Editing an antibody Fv against a KH domain-containing protein

The site on this KH domain-containing protein poses a problem of mixed chemistry. Its helices and loops set hydrophobic side chains among polar and charged ones, and a binder must cover the former without stranding the latter away from water or a partner. All structures and binding outcomes here are predicted, and none is measured.

Target sequence: MRNFDNDTLRVITAFENITGTEVRDCICSETIYFLVSPGKIAMTIGKNGNNIKTAEKMLGKPIKVFEWAEDERELIRNLIIRAQKIELKDDKAIVTINQEDRGAIIGREGYNIKIIRELLVRNSNVKELKIVP

Starting Fv: VH: EVQLVQSGAEVKKPGSSVKVSCKASGGSLLLSAISWVRQAPGQGLEWMGGIIPILDIINYAQKFQGRVTITADESTSTAYMELSSLRSEDTAVYYCARRSVRLRSPSDSWGQGTLVTVSS VL: NFMLTQPHSVSESPGKTVTISCTRSSGEINSGFVYWYQQRPGSAPTTVIYRGDKRPSGVPDRFSGSIDSSSNSASLTISGLKTEDEADYYCQSNDGGFGPWVFGGGTKLTVL

In silico complex, binder last:
Amino acid sequence: MRNFDNDTLRVITAFENITGTEVRDCICSETIYFLVSPGKIAMTIGKNGNNIKTAEKMLGKPIKVFEWAEDERELIRNLIIRAQKIELKDDKAIVTINQEDRGAIIGREGYNIKIIRELLVRNSNVKELKIVP
Amino acid sequence: EVQLVQSGAEVKKPGSSVKVSCKASGGSLLLSAISWVRQAPGQGLEWMGGIIPILDIINYAQKFQGRVTITADESTSTAYMELSSLRSEDTAVYYCARRSVRLRSPSDSWGQGTLVTVSS
Amino acid sequence: NFMLTQPHSVSESPGKTVTISCTRSSGEINSGFVYWYQQRPGSAPTTVIYRGDKRPSGVPDRFSGSIDSSSNSASLTISGLKTEDEADYYCQSNDGGFGPWVFGGGTKLTVL
Repeated sequence: MRNFDNDTLRVITAFENITGTEVRDCICSETIYFLVSPGKIAMTIGKNGNNIKTAEKMLGKPIKVFEWAEDERELIRNLIIRAQKIELKDDKAIVTINQEDRGAIIGREGYNIKIIRELLVRNSNVKELKIVP
Repeated sequence: EVQLVQSGAEVKKPGSSVKVSCKASGGSLLLSAISWVRQAPGQGLEWMGGIIPILDIINYAQKFQGRVTITADESTSTAYMELSSLRSEDTAVYYCARRSVRLRSPSDSWGQGTLVTVSS
Repeated sequence: NFMLTQPHSVSESPGKTVTISCTRSSGEINSGFVYWYQQRPGSAPTTVIYRGDKRPSGVPDRFSGSIDSSSNSASLTISGLKTEDEADYYCQSNDGGFGPWVFGGGTKLTVL
């Protein structure tokens, strides 16, 4: 069970009620990152993107949605969908990607990968995440 | 478990107002969606409106728009419903109902009801 | 706005199974969550099913809920009927998490 501050709880509450999907974790930044319960991505998006568009309008920020998984390898796959290879040893993960995907996965000034790493660490036993190349 | 205790029965004259309270214990009112539902004698359940404090949302049923005011006081964990310009057809049992705003820790509860009788 | 239609009454013998329907008039049944409430005479309602098919703690597992998109309806099923199940049952839904609540007209269950 995770403690959220009131601003984050407001964001989660609005999102859950618009989309009807359980939120497991949320990191609110310039973009709002949600980690939702398994099997809920289609419901989160909604018919013709209606649910996600409504949520973005109400919350005033872009939204990224990822699917939670109990299995660490599956969780990493969900967080980095274009990963080519995932190596797990102890509490460390090494993820191999195509060079052409690096910009999107890392994001401007490392913005995206910083948040992805935080979501992974908060929701698994993984403590370190390295992207190769 | 959140428990809801409502104020006692009231007898009112037509044209007056009534304010019913709903005190929550065992949980946060901030993280609650509170609805007010009434039931006239021998009739079904009728939604009057609701409040979601963490979102600053208050909705009223169209039928009651302009006569009903719903508020919440976080410091006392109490929600209120005030109905003005009372008529004999407003005689009913008034319930508050609470839902947790979080889908992952659902809890639902109903108050015991408050009988409001409107008679000359 | 939409309406929810329930049968006015149903009856069945102890030990048997009853199903109470709740049909939505317009829009999709899945546009919001469906709740079911039990109200015994002289008492406040209590929630027996939330979000279509889930039971609150303390509600017997002989109560179940389901959604049928093809008939645009929800159902409450009570198996192994007991005389204590005799009550009024209401379905309720809304559009999205913030829309007005709509109640069905209620169903009086008689256990004979």

Numbering is sequential along each chain. Each variant is made from, and compared with, the best design so far, called the baseline.

The first variant has isoleucine in place of heavy-chain Leu29 and leucine in place of both heavy-chain Arg102 and light-chain Phe98. Predicted affinity is essentially unchanged, so the baseline stays. The arginine pairs with target Glu16, touches Ile12 and hydrogen-bonds to the Val23 backbone, whereas its replacement meets target Met1. Light-chain Arg51 also loses its salt bridge to target Glu22, suggesting that neither charge pair is indispensable.

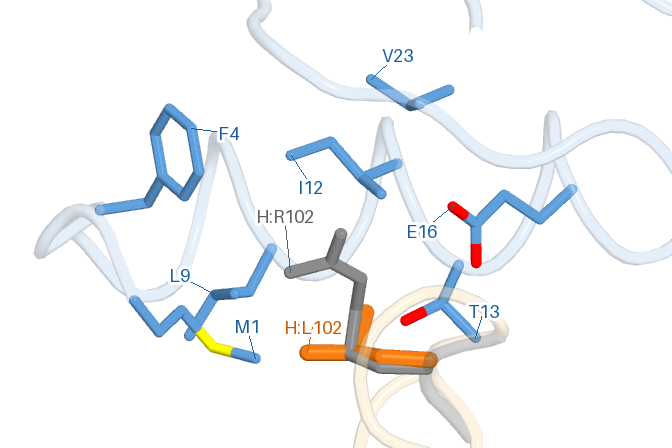
Leucine (orange) in place of heavy-chain Arg102 (gray), with target residues (blue) including Met1, Ile12 and Glu16. Dashes in these pictures mark polar contacts in a single prediction; a bond that most other predictions lack is treated as absent in the text.

With glutamate in place of heavy-chain Ile54, lysine in place of heavy-chain Arg102 and leucine in place of heavy-chain Arg104, predicted affinity falls sharply. The variant cannot be placed reliably on the target. The isoleucine originally rests against target Leu9, Arg10 and Thr13, where burying a carboxylate may be costly.

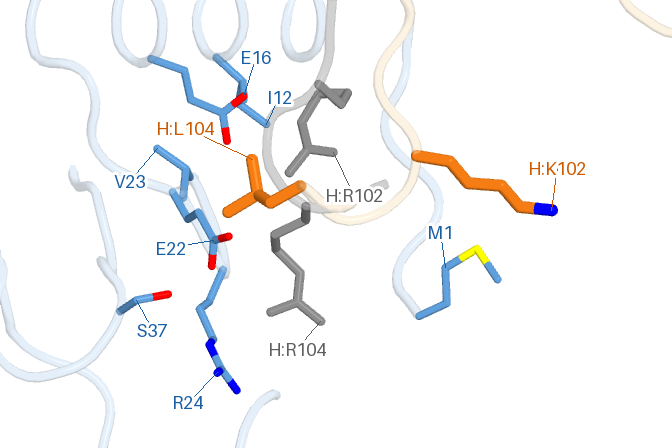
Heavy-chain Lys102 and Leu104, overlaid on the baseline pose, with target Glu16, Glu22 and Arg24.

A variant with asparagine in place of heavy-chain Val101, glycine in place of heavy-chain Arg104 and tyrosine in place of light-chain Gly97 comes out far behind in the prediction. Its binding geometry is uncertain. Possible costs include losing the valine's nonpolar contact with target Thr13 and the arginine's contacts with target Glu22 and Arg24.

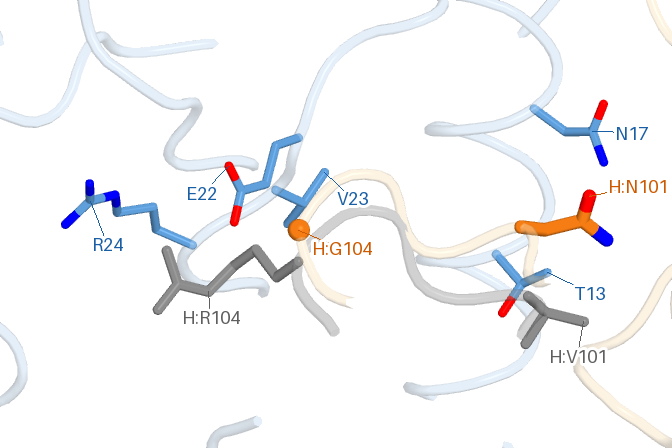
The heavy-chain Asn101 and Gly104 edits with target Thr13, Asn17 and Glu22.

Glycine in place of heavy-chain Leu30, valine in place of heavy-chain Leu31 and leucine in place of light-chain Phe98 make predicted affinity fall. No dependable arrangement emerges, but shortening both heavy-chain leucines may uncover target Asn6 and Leu9.

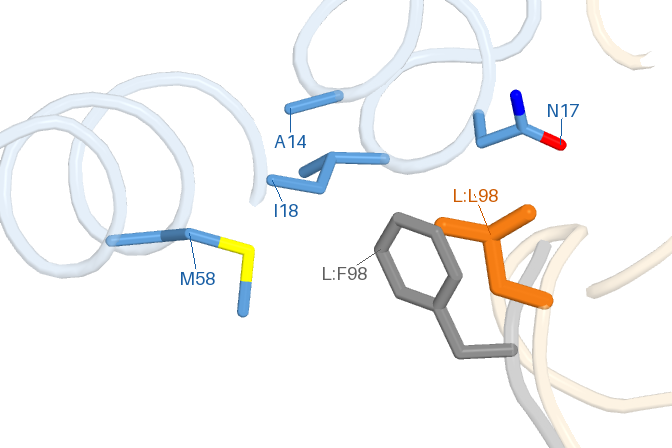
The light-chain Leu98 edit, overlaid on the baseline pose, with target Asn17, Ile18 and Met58.

Asparagine in place of heavy-chain Arg102, aspartate in place of light-chain Glu28 and leucine in place of light-chain Phe98 leave the design far behind in the prediction. The new contacts are unresolved. Asparagine offers neither arginine's charge for target Glu16 nor leucine's nonpolar surface, which may matter.

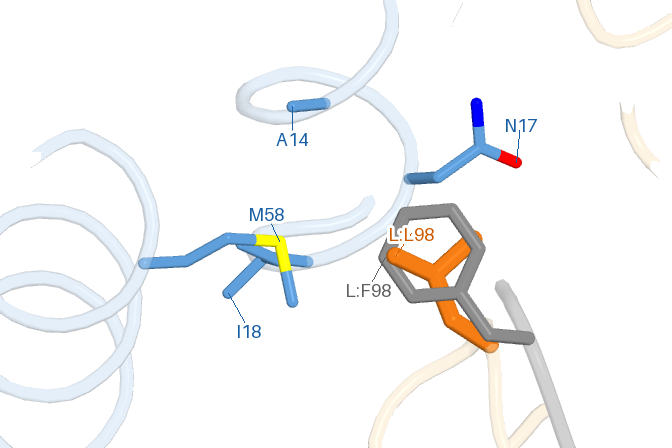
The light-chain Leu98 edit with target Ala14, Asn17 and Met58.

With alanine in place of light-chain Pro56, the prediction is about level. Neither residue makes lasting contact with the target.

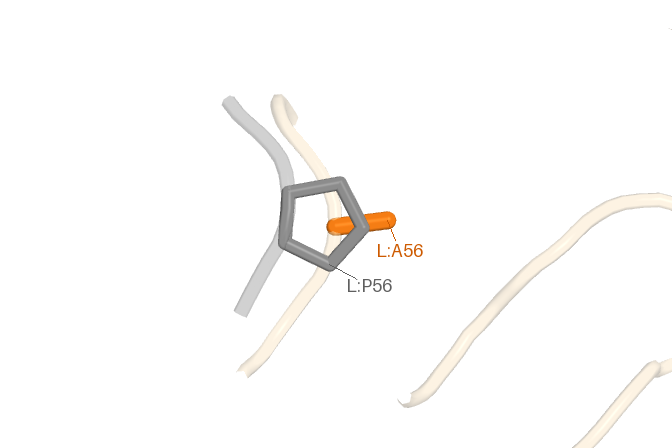
Alanine in place of light-chain Pro56, with no target residue near enough to draw.

The next variant has lysine in place of heavy-chain Arg104, alanine in place of light-chain Gly96 and glutamate in place of light-chain Gly97. Predicted affinity falls steeply, and the complex is poorly defined. Both glycines skim target Asn17 in the baseline, so these side chains may crowd it or reshape their loop.

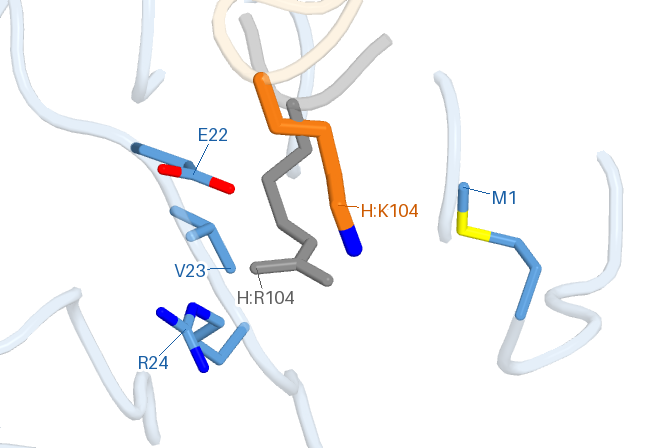
The heavy-chain Lys104 edit with target Glu22, Val23 and Arg24.

Arginine in place of heavy-chain Leu30, with leucine in place of both heavy-chain Arg102 and light-chain Phe98, leaves predicted affinity about the same. The new arginine hydrogen-bonds to target Asn6, and the light-chain leucine reaches target Met58. These gains may offset the lost salt bridges to target Glu16 and Glu22.

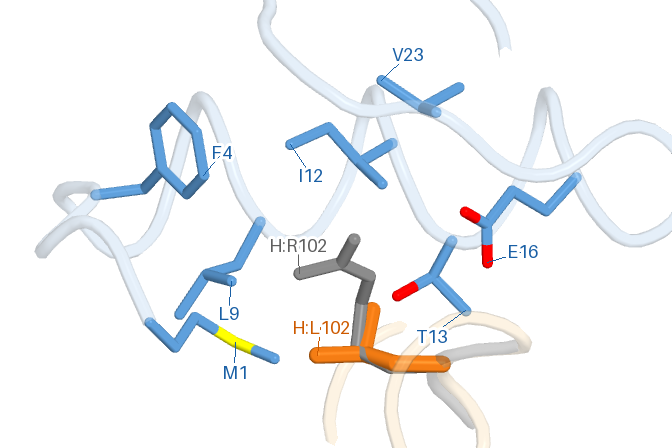
The heavy-chain Leu102 edit with target Met1, Ile12 and Glu16.

Tyrosine in place of heavy-chain Leu55 comes out far behind in the prediction. The leucine lies against the target helix at Thr13. A larger, rigid ring probably fits poorly there, although no trustworthy structure confirms a clash.

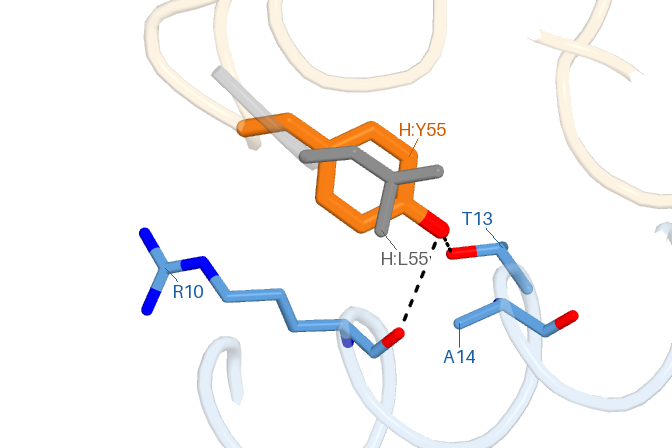
The heavy-chain Tyr55 edit with target Arg10, Thr13 and Ala14.

With isoleucine in place of heavy-chain Arg104, predicted affinity holds roughly steady. Isoleucine still touches target Arg24, without placing a like charge beside it, but gives up contact with target Glu22. The effects may cancel.

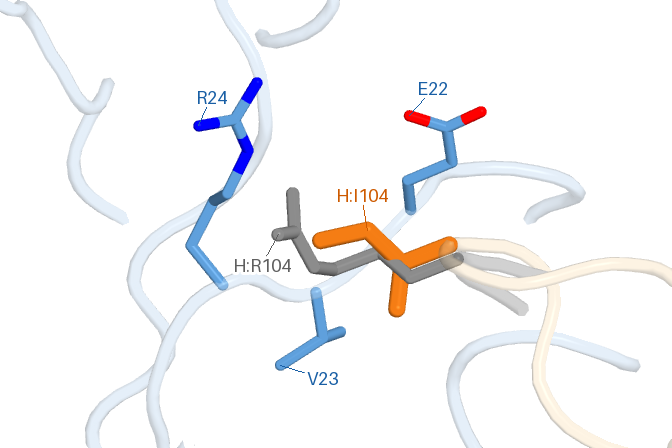
The heavy-chain Ile104 edit with target Glu22, Val23 and Arg24.

Valine in place of heavy-chain Arg102, asparagine in place of heavy-chain Leu103 and leucine in place of light-chain Gly97 bring a large fall in predicted affinity. The model settles on no clear orientation. Heavy-chain Leu103 normally covers target Glu16, Gly20, Thr21 and Glu22, a role that polar asparagine may fill poorly.

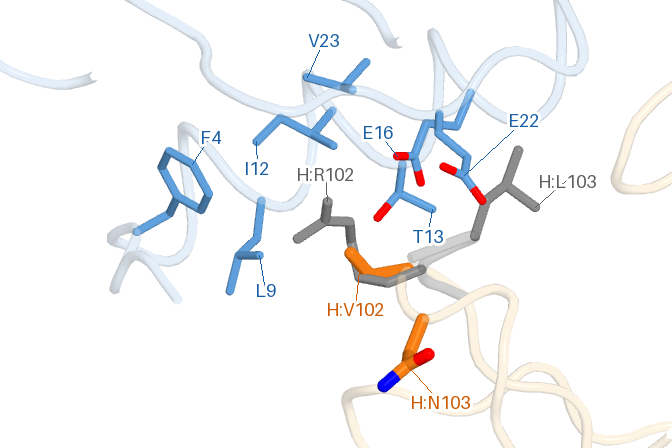
Heavy-chain Val102 and Asn103, overlaid on the baseline pose, with target Ile12, Glu16 and Glu22.

A variant with serine in place of heavy-chain Ala33, aspartate in place of heavy-chain Ser105 and asparagine in place of light-chain Gly96 comes out ahead in the prediction and replaces the starting design as baseline. Only the asparagine meets the target, brushing Ile18 as well as Asn17. Elsewhere, the heavy-chain Val101 backbone gains a hydrogen bond to target Asn17, and heavy-chain Ile54 reaches target Asn6. Heavy-chain Arg104 leaves target Arg24 and takes over the Glu22 salt bridge from light-chain Arg51. The benefit seems indirect and cannot be assigned to one edit.

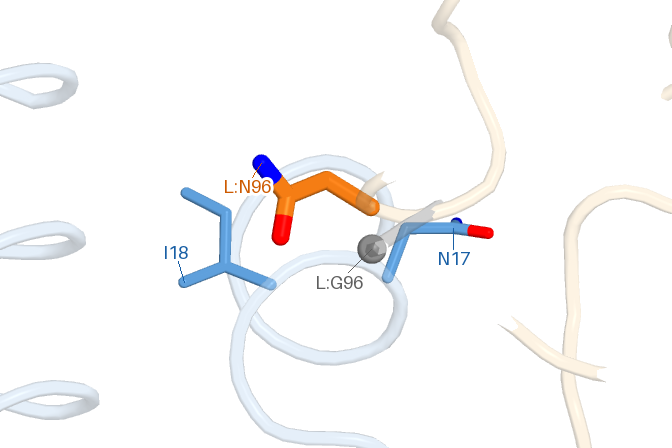
The light-chain Asn96 edit with target Asn17 and Ile18.

With leucine in place of both heavy-chain Arg102 and Arg104, and phenylalanine in place of light-chain Gly97, predicted affinity falls a long way. No reliable complex is obtained. The edits remove the salt-bridge partners of target Glu16 and Glu22 and add bulk near Asn17, any of which could contribute.

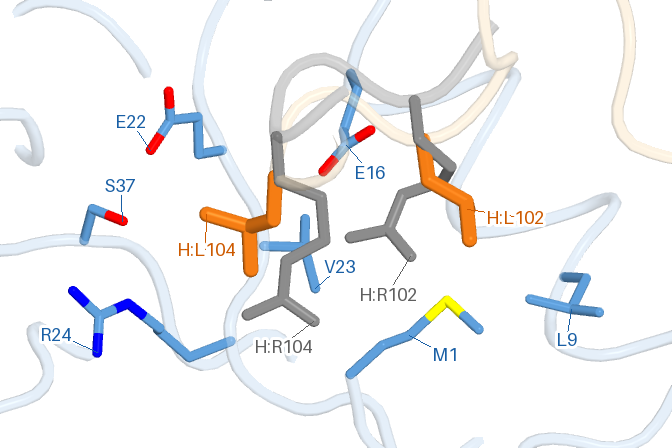
The heavy-chain Leu102 and Leu104 edits with target Glu16, Glu22 and Arg24.

Glycine in place of both heavy-chain Asp56 and Ser100, with leucine in place of heavy-chain Arg102, makes predicted affinity rise, and all three edits are kept. The leucine contacts target Met1 and Thr13, while heavy-chain Arg104 now supplies the hydrogen bond to the target Val23 backbone. Salt bridges to target Arg10 (from the aspartate), Glu16 and Glu22 disappear, and neither glycine holds a target contact. The glycines may let the loops settle, but the contacts alone do not explain the gain.

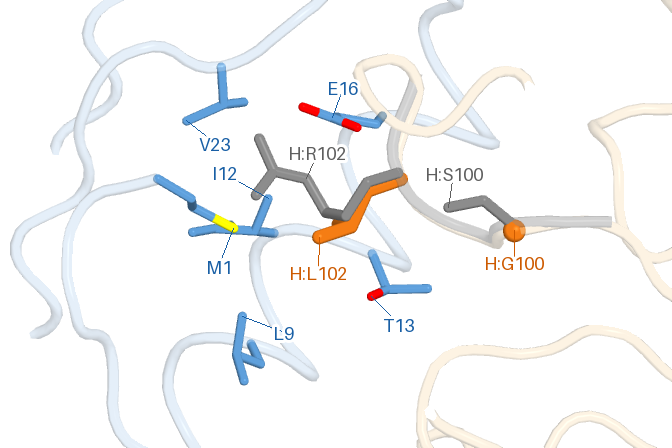
The heavy-chain Leu102 and Gly100 edits with target Met1, Ile12 and Thr13.

Leucine in place of light-chain Phe98, now alone, comes out ahead in the prediction and joins the baseline. Both side chains lie against target Asn17, Ile18 and Met58, but neighbouring light-chain Gly97 gains a backbone-to-backbone hydrogen bond with target Asn17. The smaller side chain plausibly lets the loop approach more closely. Earlier variants containing this edit show no gain, perhaps because their other edits or different baseline mask it.

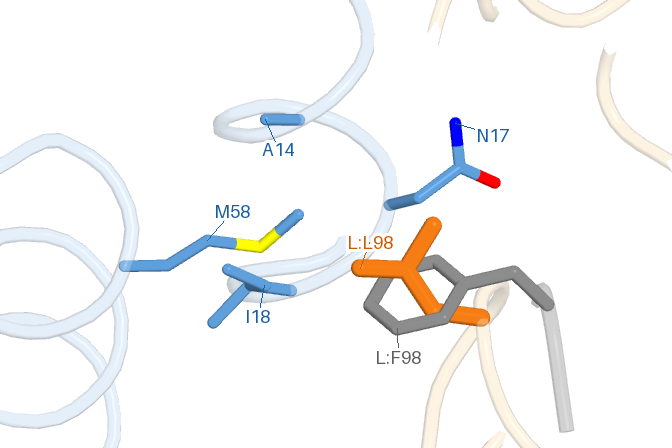
The light-chain Leu98 edit with target Asn17, Ile18 and Met58.

With valine in place of light-chain Asn96 and arginine in place of both light-chain Gly97 and Leu98, predicted affinity falls sharply. Valine loses the asparagine's contact with target Ile18, and light-chain Arg98 keeps target Asn17 but not Ile18 or Met58. The hydrogen bonds from light-chain Gly97 and heavy-chain Val101 to target Asn17 also vanish. Long, charged side chains appear ill suited to this partly hydrophobic patch.

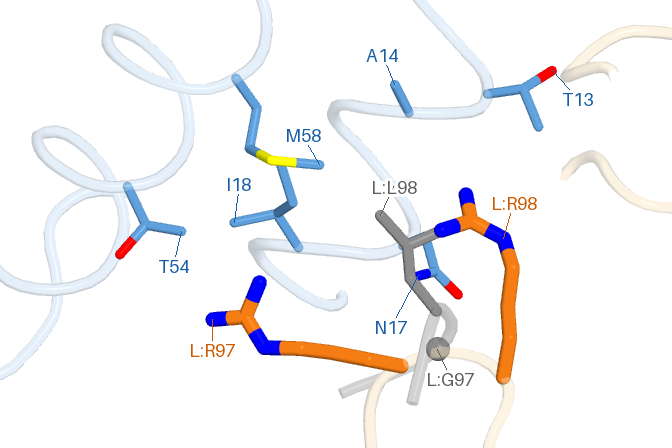
The light-chain Arg97 and Arg98 edits with target Asn17, Ile18 and Met58.

Isoleucine in place of heavy-chain Leu30, serine in place of light-chain Phe33 and tyrosine in place of light-chain Gly97 put the design behind in the prediction. Isoleucine grazes target Asn6 much as leucine does, but serine gives up the ring's contact with target Gly20. Tyrosine leans on target Asn17 without the glycine's hydrogen bond, and light-chain Leu98 loses target Asn17 and Ile18, suggesting a displaced loop.

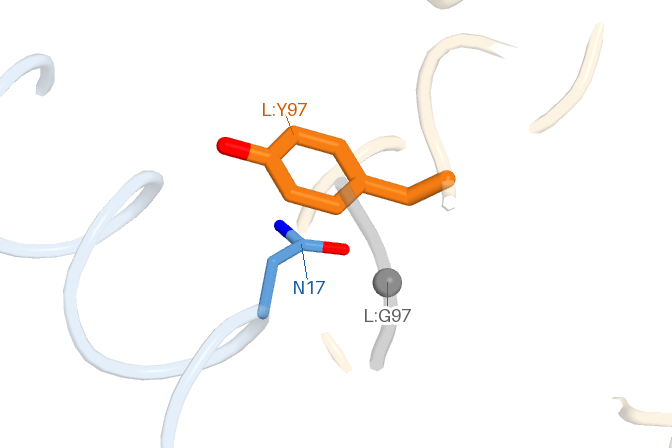
The light-chain Tyr97 edit with target Asn17.

The best design therefore carries heavy-chain Ser33, Gly56, Gly100, Leu102 and Asp105, with light-chain Asn96 and Leu98. It comes out far ahead of the start in the prediction, and its interface is modelled with moderate confidence.

Final Fv: VH: EVQLVQSGAEVKKPGSSVKVSCKASGGSLLLSSISWVRQAPGQGLEWMGGIIPILGIINYAQKFQGRVTITADESTSTAYMELSSLRSEDTAVYYCARRGVLLRDPSDSWGQGTLVTVSS VL: NFMLTQPHSVSESPGKTVTISCTRSSGEINSGFVYWYQQRPGSAPTTVIYRGDKRPSGVPDRFSGSIDSSSNSASLTISGLKTEDEADYYCQSNDNGLGPWVFGGGTKLTVL

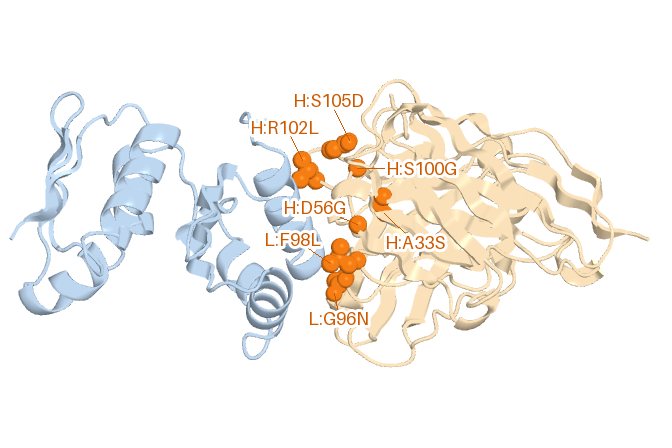
The final complex, with the target pale blue, the binder pale orange and side chains that differ from the start as orange spheres.

The predictions favor medium-sized aliphatic side chains along the target's helical face. Heavy-chain Ile54 and Leu55 cover target Leu9, Arg10, Thr13 and Ala14, while heavy-chain Val101, Leu102 and Leu103 span target Ile12, Thr13, Glu16 and the Gly20 to Glu22 loop. Light-chain Leu98 covers target Asn17, Ile18 and Met58. Binder backbone supplies the central hydrogen bonds, from heavy-chain Leu103 to target Glu16 and from heavy-chain Val101 and light-chain Gly97 to target Asn17. Around these, light-chain Phe33 and Asn96 meet target Gly20 and Ile18, and light-chain Glu28 pairs with target Lys47.

Salt bridges to target Glu16 and Glu22 appear optional. The predictions disfavor tyrosine at heavy-chain position 55. Less certainly, since these edits never occur alone, they also disfavor polar replacements for the aliphatic core and any replacement of light-chain Gly97.